Substitutions in a Minibinder Against a Cyanobacterial Polyketide Synthase Protein

The target is a Cyanobacteriota protein, possibly a single domain, classed with polyketide synthase modules and related proteins.

Target sequence: MNASEQAKGLEITSKIASIVNLFKQYFPDGKADLKPWHNDPDTINLVDPDSIDIAFHFPGWSRKIQSRSILLQIRFHQDLVDNKQRLIGIETAGFNHTGEVWRLSTVDNWQLEGRCLPTEEITNKLKEFCRDIFQLF

Starting binder sequence: QNRNLFYLFFFITLHRALIEYLVERKGMSREEAQAFMIKILRNPELSKKLFQFFQQALTLFQEADDEDEEEIKEKLFRLFEEFLKENQ

Structure prediction before any mutation:
């Protein structure tokens, strides 16, 4: 779900703000989009209600990043017994005009898969970014 | 929804300002300052205290005009310094 919709309360709002600043430090040209989903009837069932979703848009297509946008998804599981949310994992996905190009998933053994992959330098930055997010939660 | 976006942009701005304070006035690298922020935000008691100082900063931004920009920055830095002293 959009980070703007998940930012209910001070703790989560501050953590989302920190995540945006962390991404900017790793990728200075990326601009945060706190509302990547439009929630129209055709797409609303594709949105995970238990995630925090932030897109980052670059000024142009990057050969090193192999995308124009990166979607960050921080996935949680709500424990029905104690009603607590637990971090399951983090995914980052690269997009261009054809859709998703690559995906790095921490829940899938930190695997990077796709048609065209970012450079090793960019991949390492993405992994460091994900490690920092785990430290916040 | 516009309220949530306002608070998110405000908090993004304040977190960036605190990073700049840590780099400029405390001699940290940007990496050290980010690690320090993570430590604060994962600690519920420190995170609550940091938010209390952010509430004071919100009042400063609501009352400020563009001519007071350097004064507002200095007031924010004093608030950050007080926060750090109280939690050492």
């Amino acid at each position: 779900m959009n980070a703007s919709e998940q930012a209910k309360g001070l703790e989560i709002t501050s953590k989302i703000a920190s995540i945006v600043n962390l991404f900017k430090q790793y990728f200075p040209d990326g601009k945060a989009d706190l509302k990547p989903w439009h929630n129209d009837p055709d797409t609303i069932n594709l949105v995970d209600p238990d995630s925090i979703d932030i897109a980052f848009h670059f000024p142009g297509w990057s050969r090193k990043i192999q995308s124009r946008s990166i979607l960050l998804q921080i996935r949680f599981h709500q424990d029905l017994v104690d009603n607590k949310q637990r971090l399951i994992g983090i995914e980052t996905a690269g997009f261009n005009h054809t859709g998703e190009v690559w995906r790095l998933s921490t829940v899938d053994n930190w695997q990077l898969e796709g048609r065209c992959l970012p450079t090793e330098e960019i991949t390492n930055k993405l992994k460091e970014f994900c490690r920092d997010i785990f430290q916040l939660f | 929804q516009n309220r949530n976006l306002f608070y998110l942009f405000f908090f993004i701005t304040l977190h960036r300002a605190l990073i700049e304070y840590l780099v400029e006035r405390k001699g940290m690298s940007r990496e050290e300052a980010q690690a320090f922020m993570i430590k604060i935000l994962r600690n519920p008691e420190l995170s609550k205290k940091l938010f209390q100082f952010f509430q004071q900063a919100l009042t400063l931004f609501q009352e400020a005009d563009d001519e007071d920009e350097e004064e507002i920055k200095e007031k924010l830095f004093r608030l950050f310094e007080e926060f750090l002293k109280e939690n050492q």

All structures and binding effects described here are computational predictions, not measurements.

The first variant, F11Y/L41Y, appears in the prediction to impair binding severely. In the starting design, the binder's Phe11, on helix 1, rests against target Leu10, Thr13 and Ser14, while its Leu41, on helix 2, meets target Ser14 and Leu136. The variant has no reliable bound arrangement. Each tyrosine brings a hydroxyl to a partly nonpolar contact, and position 41 also gains bulk, but either could be responsible. The starting design remains the running best.

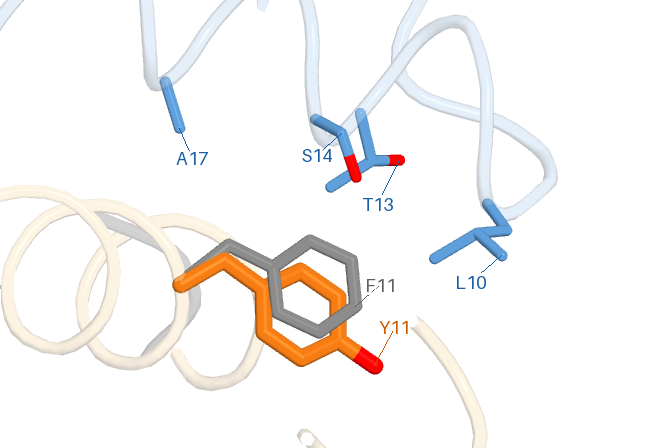
F11Y beside target Leu10, Thr13, Ser14 and Ala17, with the old side chain in gray, the new one in orange and target residues in blue. Only one of the repeated predictions is pictured each time, with dashes for its possible hydrogen bonds; a bond that most other predictions lack is treated as absent in the text.

Next, the binder receives L5M/Q34N, and the predicted outcome is an improvement in binding. Met5, on helix 1, touches target Ser4 and Leu34 just as leucine did. On helix 2, the binder's Asn34 keeps glutamine's contact with target Leu22 and its hydrogen bond to target Gln25, but no longer packs against Gln25. The shorter amide may make that bond with less loss of flexibility, although the two effects cannot be separated. Both substitutions are carried forward.

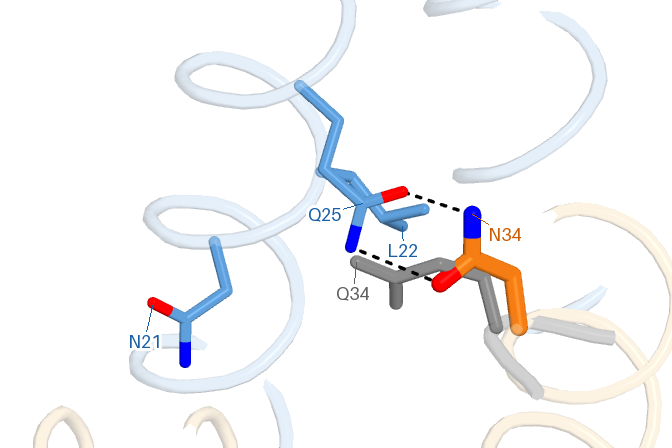
Q34N with target Asn21, Leu22 and Gln25.

Given M5W/S47Y, predicted binding drops sharply. The binder's Trp5 adds target Lys35 to methionine's partners. On helix 3, Tyr47 reaches target Leu10 and hydrogen-bonds to target Glu11, where serine had no stable contact. Elsewhere, binder Arg42 gains a bond to the target's Phe137 backbone, and binder Ile38 loses target Asp132. These mostly added contacts do not explain the decline, and the variant is discarded.

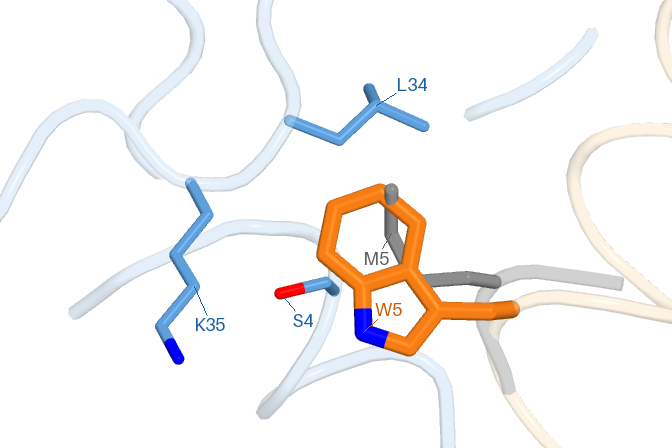
M5W with target Ser4, Leu34 and Lys35.

Assuming the binder acquires L18N, the complex is expected to be more stable. Neither leucine nor asparagine at this helix 1 position touches the target consistently, so the contacts offer no explanation. An indirect effect on how the binder's helices sit together is possible. Asn18 joins the running best.

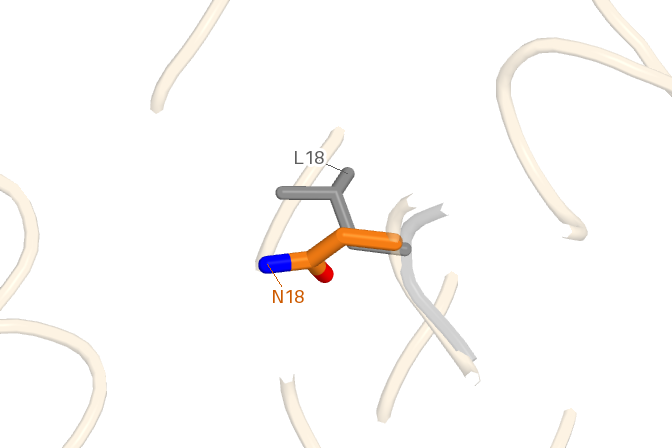
L18N, with no target residue near enough to be drawn.

In terms of predicted binding, L8F/Q55W is a large step backward from the running best. The binder's Leu8, on helix 1, sits among target Ser4, Ala7, Thr13, Ile16 and Leu34, and phenylalanine meets the same residues. Trp55, on helix 3, leans on target Leu10, which glutamine only grazed. Meanwhile, binder Met5 loses target Ser4 and binder Leu41 loses target Ser14. The added bulk may shift the binder out of register, and neither substitution is kept.

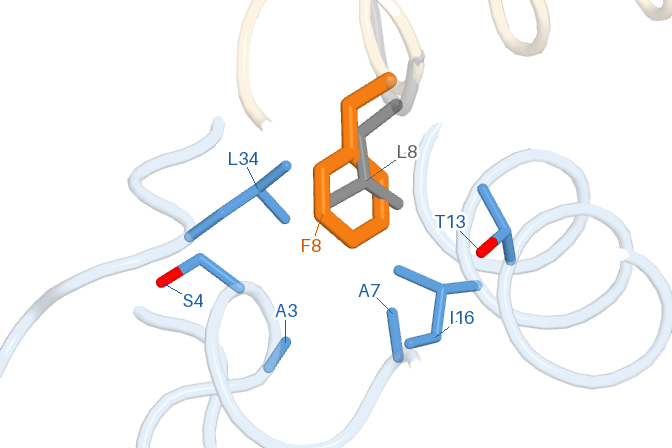
L8F among target Ser4, Ala7, Thr13, Ile16 and Leu34.

The triple substitution M5E/H15S/F54Q appears to improve predicted binding. On helix 1, histidine at position 15 lay against target Ser18 and Asn21, whereas the smaller Ser15 touches target Ala17 and hydrogen-bonds to Asn21. Binder Glu5 gives up methionine's packing, Gln54 on helix 3 loses phenylalanine's faint contact with target Ser14, and Leu41 also parts from Ser14. Pairing a hydroxyl with the target's amide is a plausible source of the gain, though it is not tested alone. All three substitutions are carried forward.

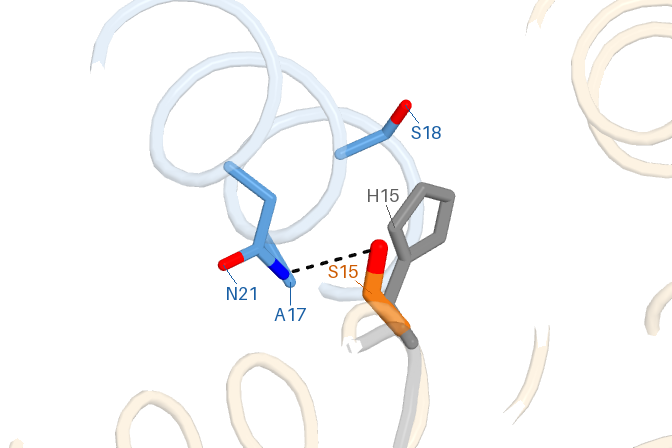
H15S with target Ala17, Ser18 and Asn21.

With F51D, the predicted outcome for binding is a decline. The binder's Phe51, on helix 3, packs against target Leu10. Aspartate still touches that leucine, and binder Gln54 gains a hydrogen bond to target Ser14. However, a small charged group is probably a poor cover for a hydrophobic side chain, especially with the target's acidic Glu11 nearby. Phe51 stays.

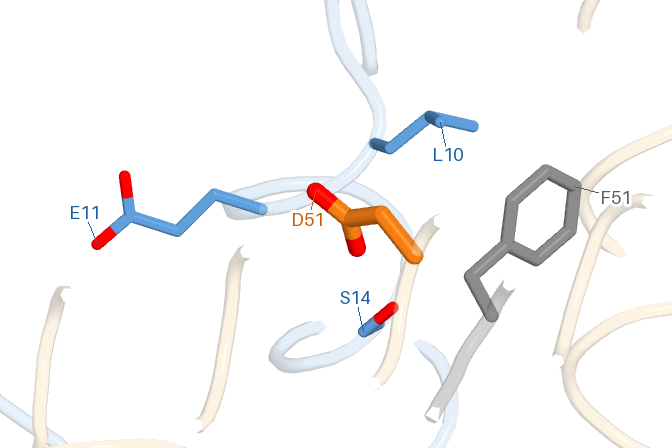
F51D with target Leu10, Glu11 and Ser14.

Binding, given F11N, is predicted to fall steeply. The binder's Phe11 spans target Leu10, Thr13 and Ser14, while asparagine reaches only Thr13. The likely difficulty is that a polar amide gives up some of its contact with water here without finding a hydrogen-bonding partner on the target. The running best is unchanged.

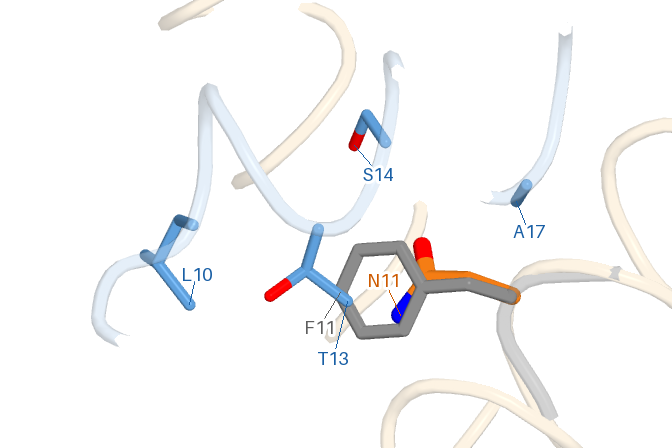
F11N with target Leu10, Thr13, Ser14 and Ala17.

If the binder acquires I12V/L41H/S47T, the modelled complex is much less stable. In the running best, binder Ile12 on helix 1 lies against target Ala17 and Val20, with a hydrogen bond involving backbone to target Asn21. Binder Leu41 meets target Leu136, and Ser47 only brushes target Leu10 and Ser14. No dependable complex emerges for the variant. Trimming one hydrophobic contact and making another polar could both do harm, and all three substitutions are dropped.

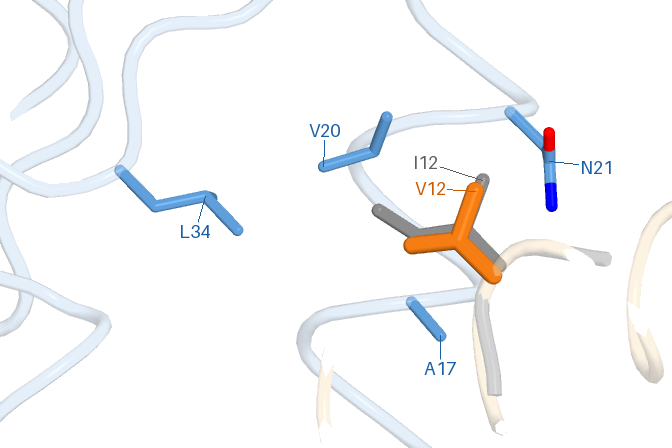
I12V with target Ala17, Val20, Asn21 and Leu34.

For predicted binding, N4M/I38M is a major setback relative to the running best. The binder's Asn4, on helix 1, hydrogen-bonds to the target's Ser4 backbone, and its Ile38, on helix 2, packs against target Asp132, Gln135 and Leu136. The variant's placement on the target is uncertain. A methionine side chain cannot supply the amide's bond, and it is more flexible than branched isoleucine, so either change may contribute. Neither is retained.

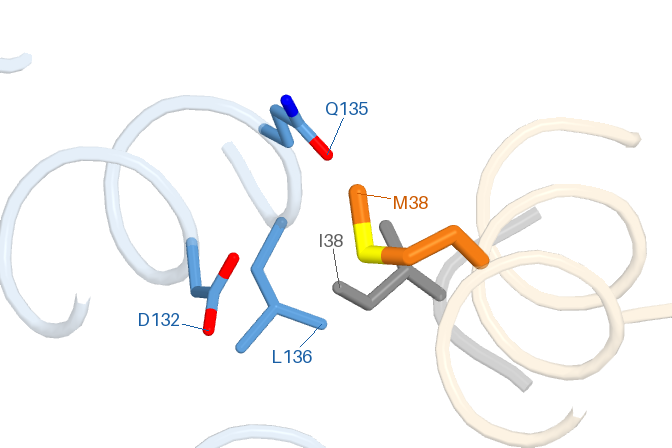
I38M, with the variant overlaid on the earlier design's pose, beside target Asp132, Gln135 and Leu136.

Q1E/L8F appears to weaken predicted binding greatly. The binder's position 1, in a terminal loop, has no lasting target contact as glutamine or glutamate. Phe8 again keeps leucine's neighbors, while binder Phe11 loses target Ser14. Because L8F now occurs in two much poorer variants, suspicion falls on the rigid ring fitting badly between target Ile16 and Leu34, although it is never tried alone. Leu8 stays.

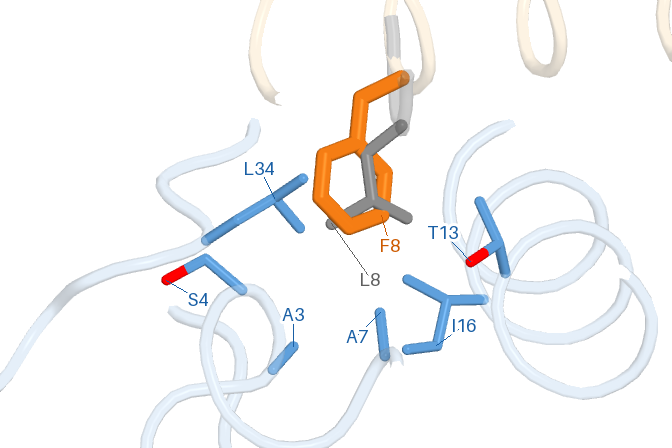
L8F among target Ser4, Ala7, Thr13, Ile16 and Leu34.

The next change is R42D, and the outcome is a steep decline in computed binding. The binder's Arg42, on helix 2, hydrogen-bonds to the backbone of target Gln135 and lies against target Leu136. With aspartate, the binder has no well-defined position on the target. Arginine is long and can donate to a backbone carbonyl, whereas aspartate is short, negative and unable to do so, which probably accounts for the loss. Arg42 is retained.

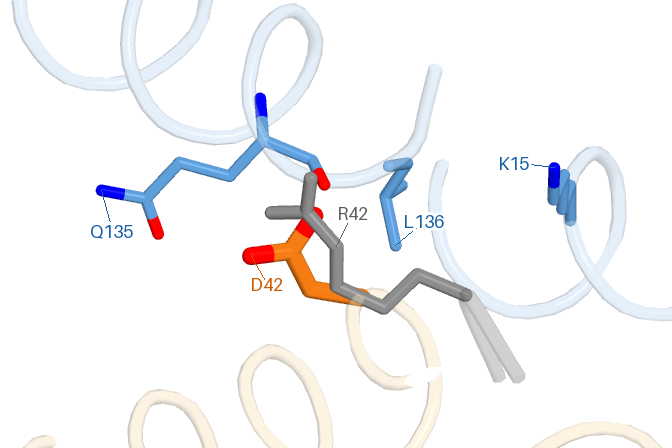
R42D with target Lys15, Gln135 and Leu136.

Given Q1N/K48W, predicted binding stays about level. The binder's Asn1 makes only a glancing contact with target Lys35, where glutamine had no steady partner. On helix 3, Trp48 packs against target Leu10 as lysine did. Lysine's hydrocarbon stem may already provide what this contact needs. The running best stays as it is.

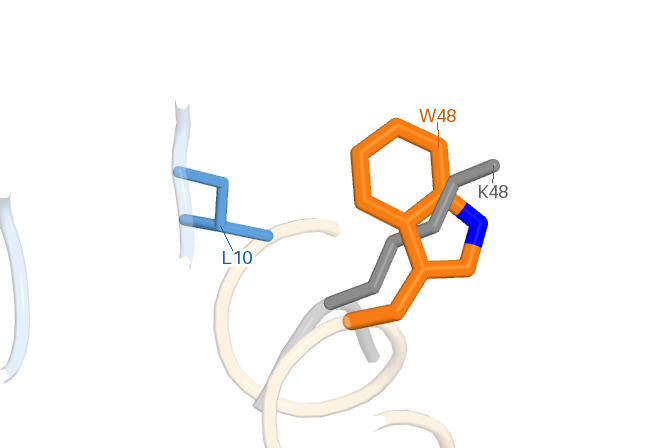
K48W with target Leu10.

Assuming the binder takes on F11V/R16G, the complex is predicted to be more stable. Binder Val11 keeps only target Thr13 of phenylalanine's partners, and position 16, on helix 1, just skims target Asn21 as either arginine or glycine. Contacts shift around them: binder Glu5 forms a salt bridge with target Lys35, Ile12 reaches target Leu34, and Ile19 meets target Asn21. In exchange, binder Ile12 loses its bond to Asn21, Ser15 leaves target Ala17, and Leu41 leaves target Leu136.

Valine makes the same contact as asparagine did at position 11, yet fares differently. This suggests that nonpolar character matters more there than size, though R16G may share the credit. Both substitutions are carried forward.

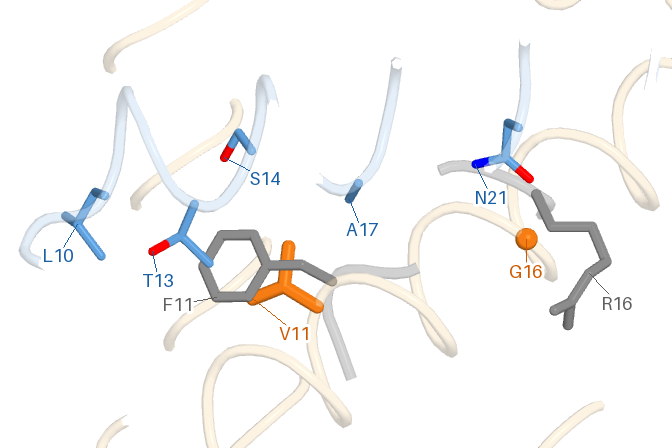
F11V/R16G with target Leu10, Thr13, Ser14, Ala17 and Asn21.

In terms of predicted binding, N4Q/E31A is an improvement over the running best. By now the binder's Asn4 only brushes target Ser4, Ala7 and Lys8. Glutamine, longer by a methylene group, hydrogen-bonds to the backbone of target Ser4 and Glu5 and packs against Ala7 and Lys8. On helix 2, Ala31 gives up most of glutamate's contact with target Gln25. The longer reach at position 4 is the more evident explanation, but is not isolated. Both substitutions are kept.

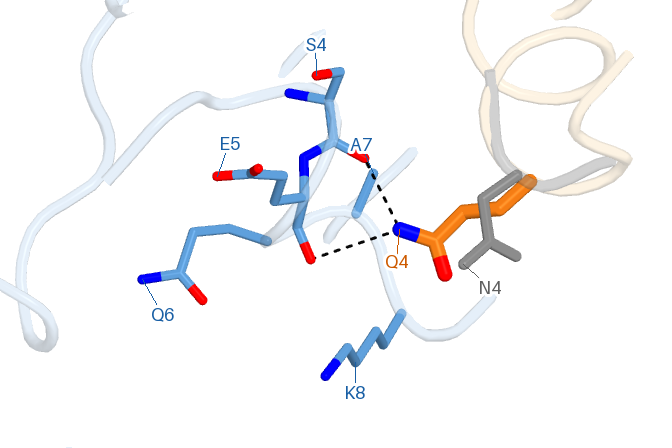
N4Q with target Ser4, Glu5, Gln6, Ala7 and Lys8.

L8E/F51L appears to impair modelled binding severely. It replaces the binder's leucine beside target Ile16 and Leu34, along with the ring that now covers target Leu10 and Glu11, and no convincing bound structure results. Burying a carboxylate in the largely nonpolar pocket around position 8 is probably costly, and the smaller side chain at 51 may add to the loss. The variant is set aside.

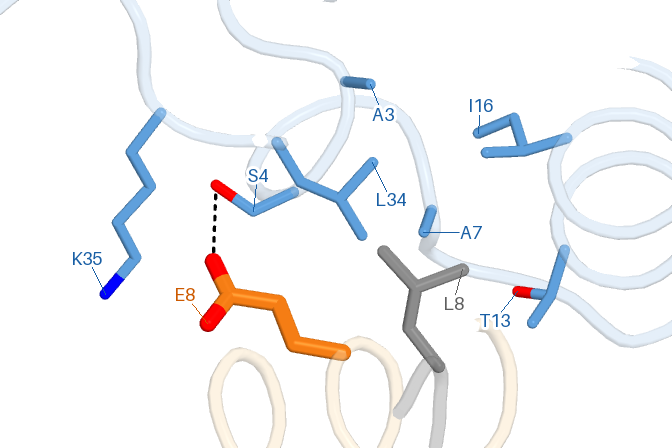
L8E among target Ser4, Ala7, Thr13, Ile16, Leu34 and Lys35.

The binder then receives Y7F/R30P/F51Y, and the predicted outcome is essentially no change. On helix 1, Phe7 keeps tyrosine's contacts with target Leu10 and Thr13, and binder Tyr51 keeps phenylalanine's with target Leu10 and Glu11. Pro30, on helix 2, loses most of arginine's contact with target Gln25, while binder Gln4 gains a bond to the target's Ala7 backbone. Unless opposing effects cancel, the rings at 7 and 51 seem to matter more than their hydroxyls. These substitutions are not adopted.

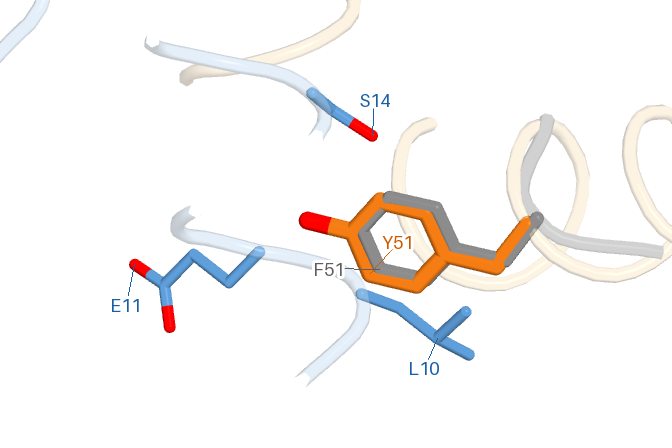
F51Y with target Leu10, Glu11 and Ser14.

Given N34H/I38W, predicted binding drops sharply. The binder's Asn34 hydrogen-bonds to target Gln25 and the backbone of target Asn21, whereas histidine packs against Asn21 and Leu22 but makes neither bond. Binder Trp38 retains target Gln135 and Leu136 but loses Leu22. On helix 1, Ser15 and Ile19 lose their hold on target Asn21, although Ile12 regains its bond there and Val11 reaches target Ala17. The larger rings probably displace helix 2 and disturb this polar network. The variant is rejected.

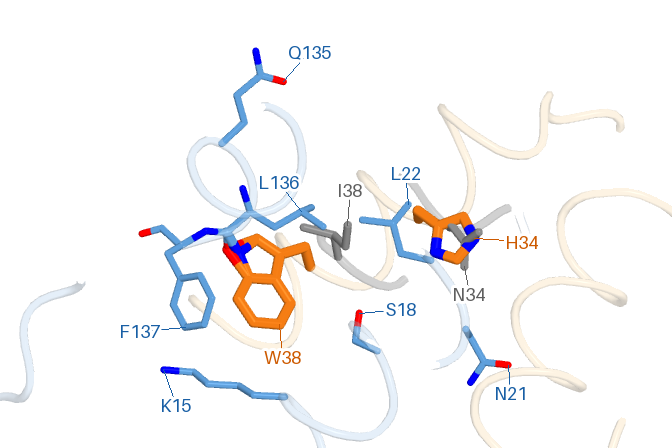
N34H/I38W with target Ser18, Asn21, Leu22, Gln135 and Leu136.

With L8Y/I19T in the binder, the complex is expected to be far less stable. Binder Leu8 occupies the pocket lined by target Ile16 and Leu34, and Ile19, on helix 1, packs against target Asn21. The variant cannot be placed on the target with any certainty. Tyrosine brings both bulk and polarity to position 8, in keeping with the earlier difficulties there, but the shorter, polar Thr19 may also contribute. Neither is kept.

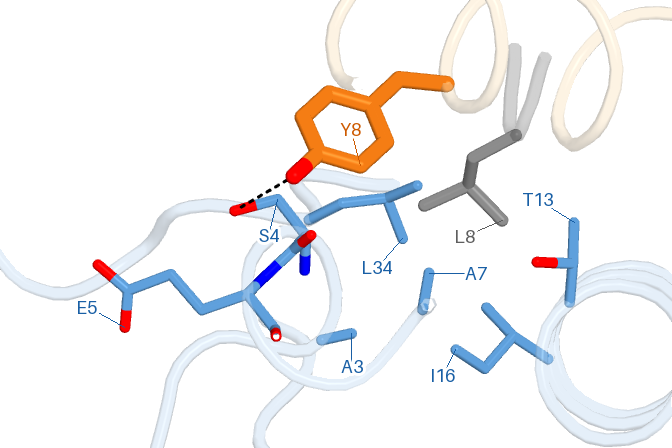
L8Y among target Ser4, Ala7, Thr13, Ile16 and Leu34.

The best design overall is therefore the one completed by N4Q/E31A. It differs from the start by N4Q/L5E/F11V/H15S/R16G/L18N/E31A/Q34N/F54Q, has a confidently modelled interface, and is predicted to bind far better.

Final binder sequence: QNRQEFYLFFVITLSGANIEYLVERKGMSRAEANAFMIKILRNPELSKKLFQFQQQALTLFQEADDEDEEEIKEKLFRLFEEFLKENQ

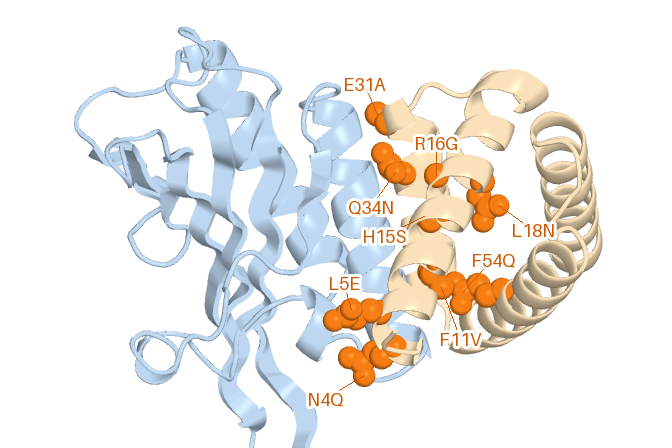
The final complex, with the target in pale blue, the binder in pale orange and side chains that differ from the start as orange spheres.

Against this target, the predictions favor a helix 1 with compact hydrophobic side chains at its center. These are leucine at binder position 8, in the pocket by target Ile16 and Leu34, isoleucine at 12 against target Ala17, Val20 and Leu34, and a nonpolar residue such as valine at 11 against target Thr13. Aromatic rings at binder positions 7 and 51 cover target Leu10. On helix 2, Ile38 fits against target Leu22, Gln135 and Leu136, and Leu41 rests on target Ser14.

Around this core, the favored design has polar groups of suitable reach. Binder Gln4 bonds to the target backbone at Ser4 and Glu5, and binder Glu5 pairs with target Lys35. Binder Ser15 bonds to target Asn21, Asn34 to target Asn21 and Gln25, Gln54 to target Ser14, and Arg42 to the backbone of target Gln135.

The clearest things to avoid, each tested alone, are asparagine at binder position 11 and aspartate at 42 or 51. With less certainty, because they come in combination, the predictions also disfavor aromatic or charged residues at 8, rings at 34 and 41, and methionine or tryptophan at 38. On the whole, they favor side chains that fit closely and suit the local polarity over larger ones that simply touch more of the target.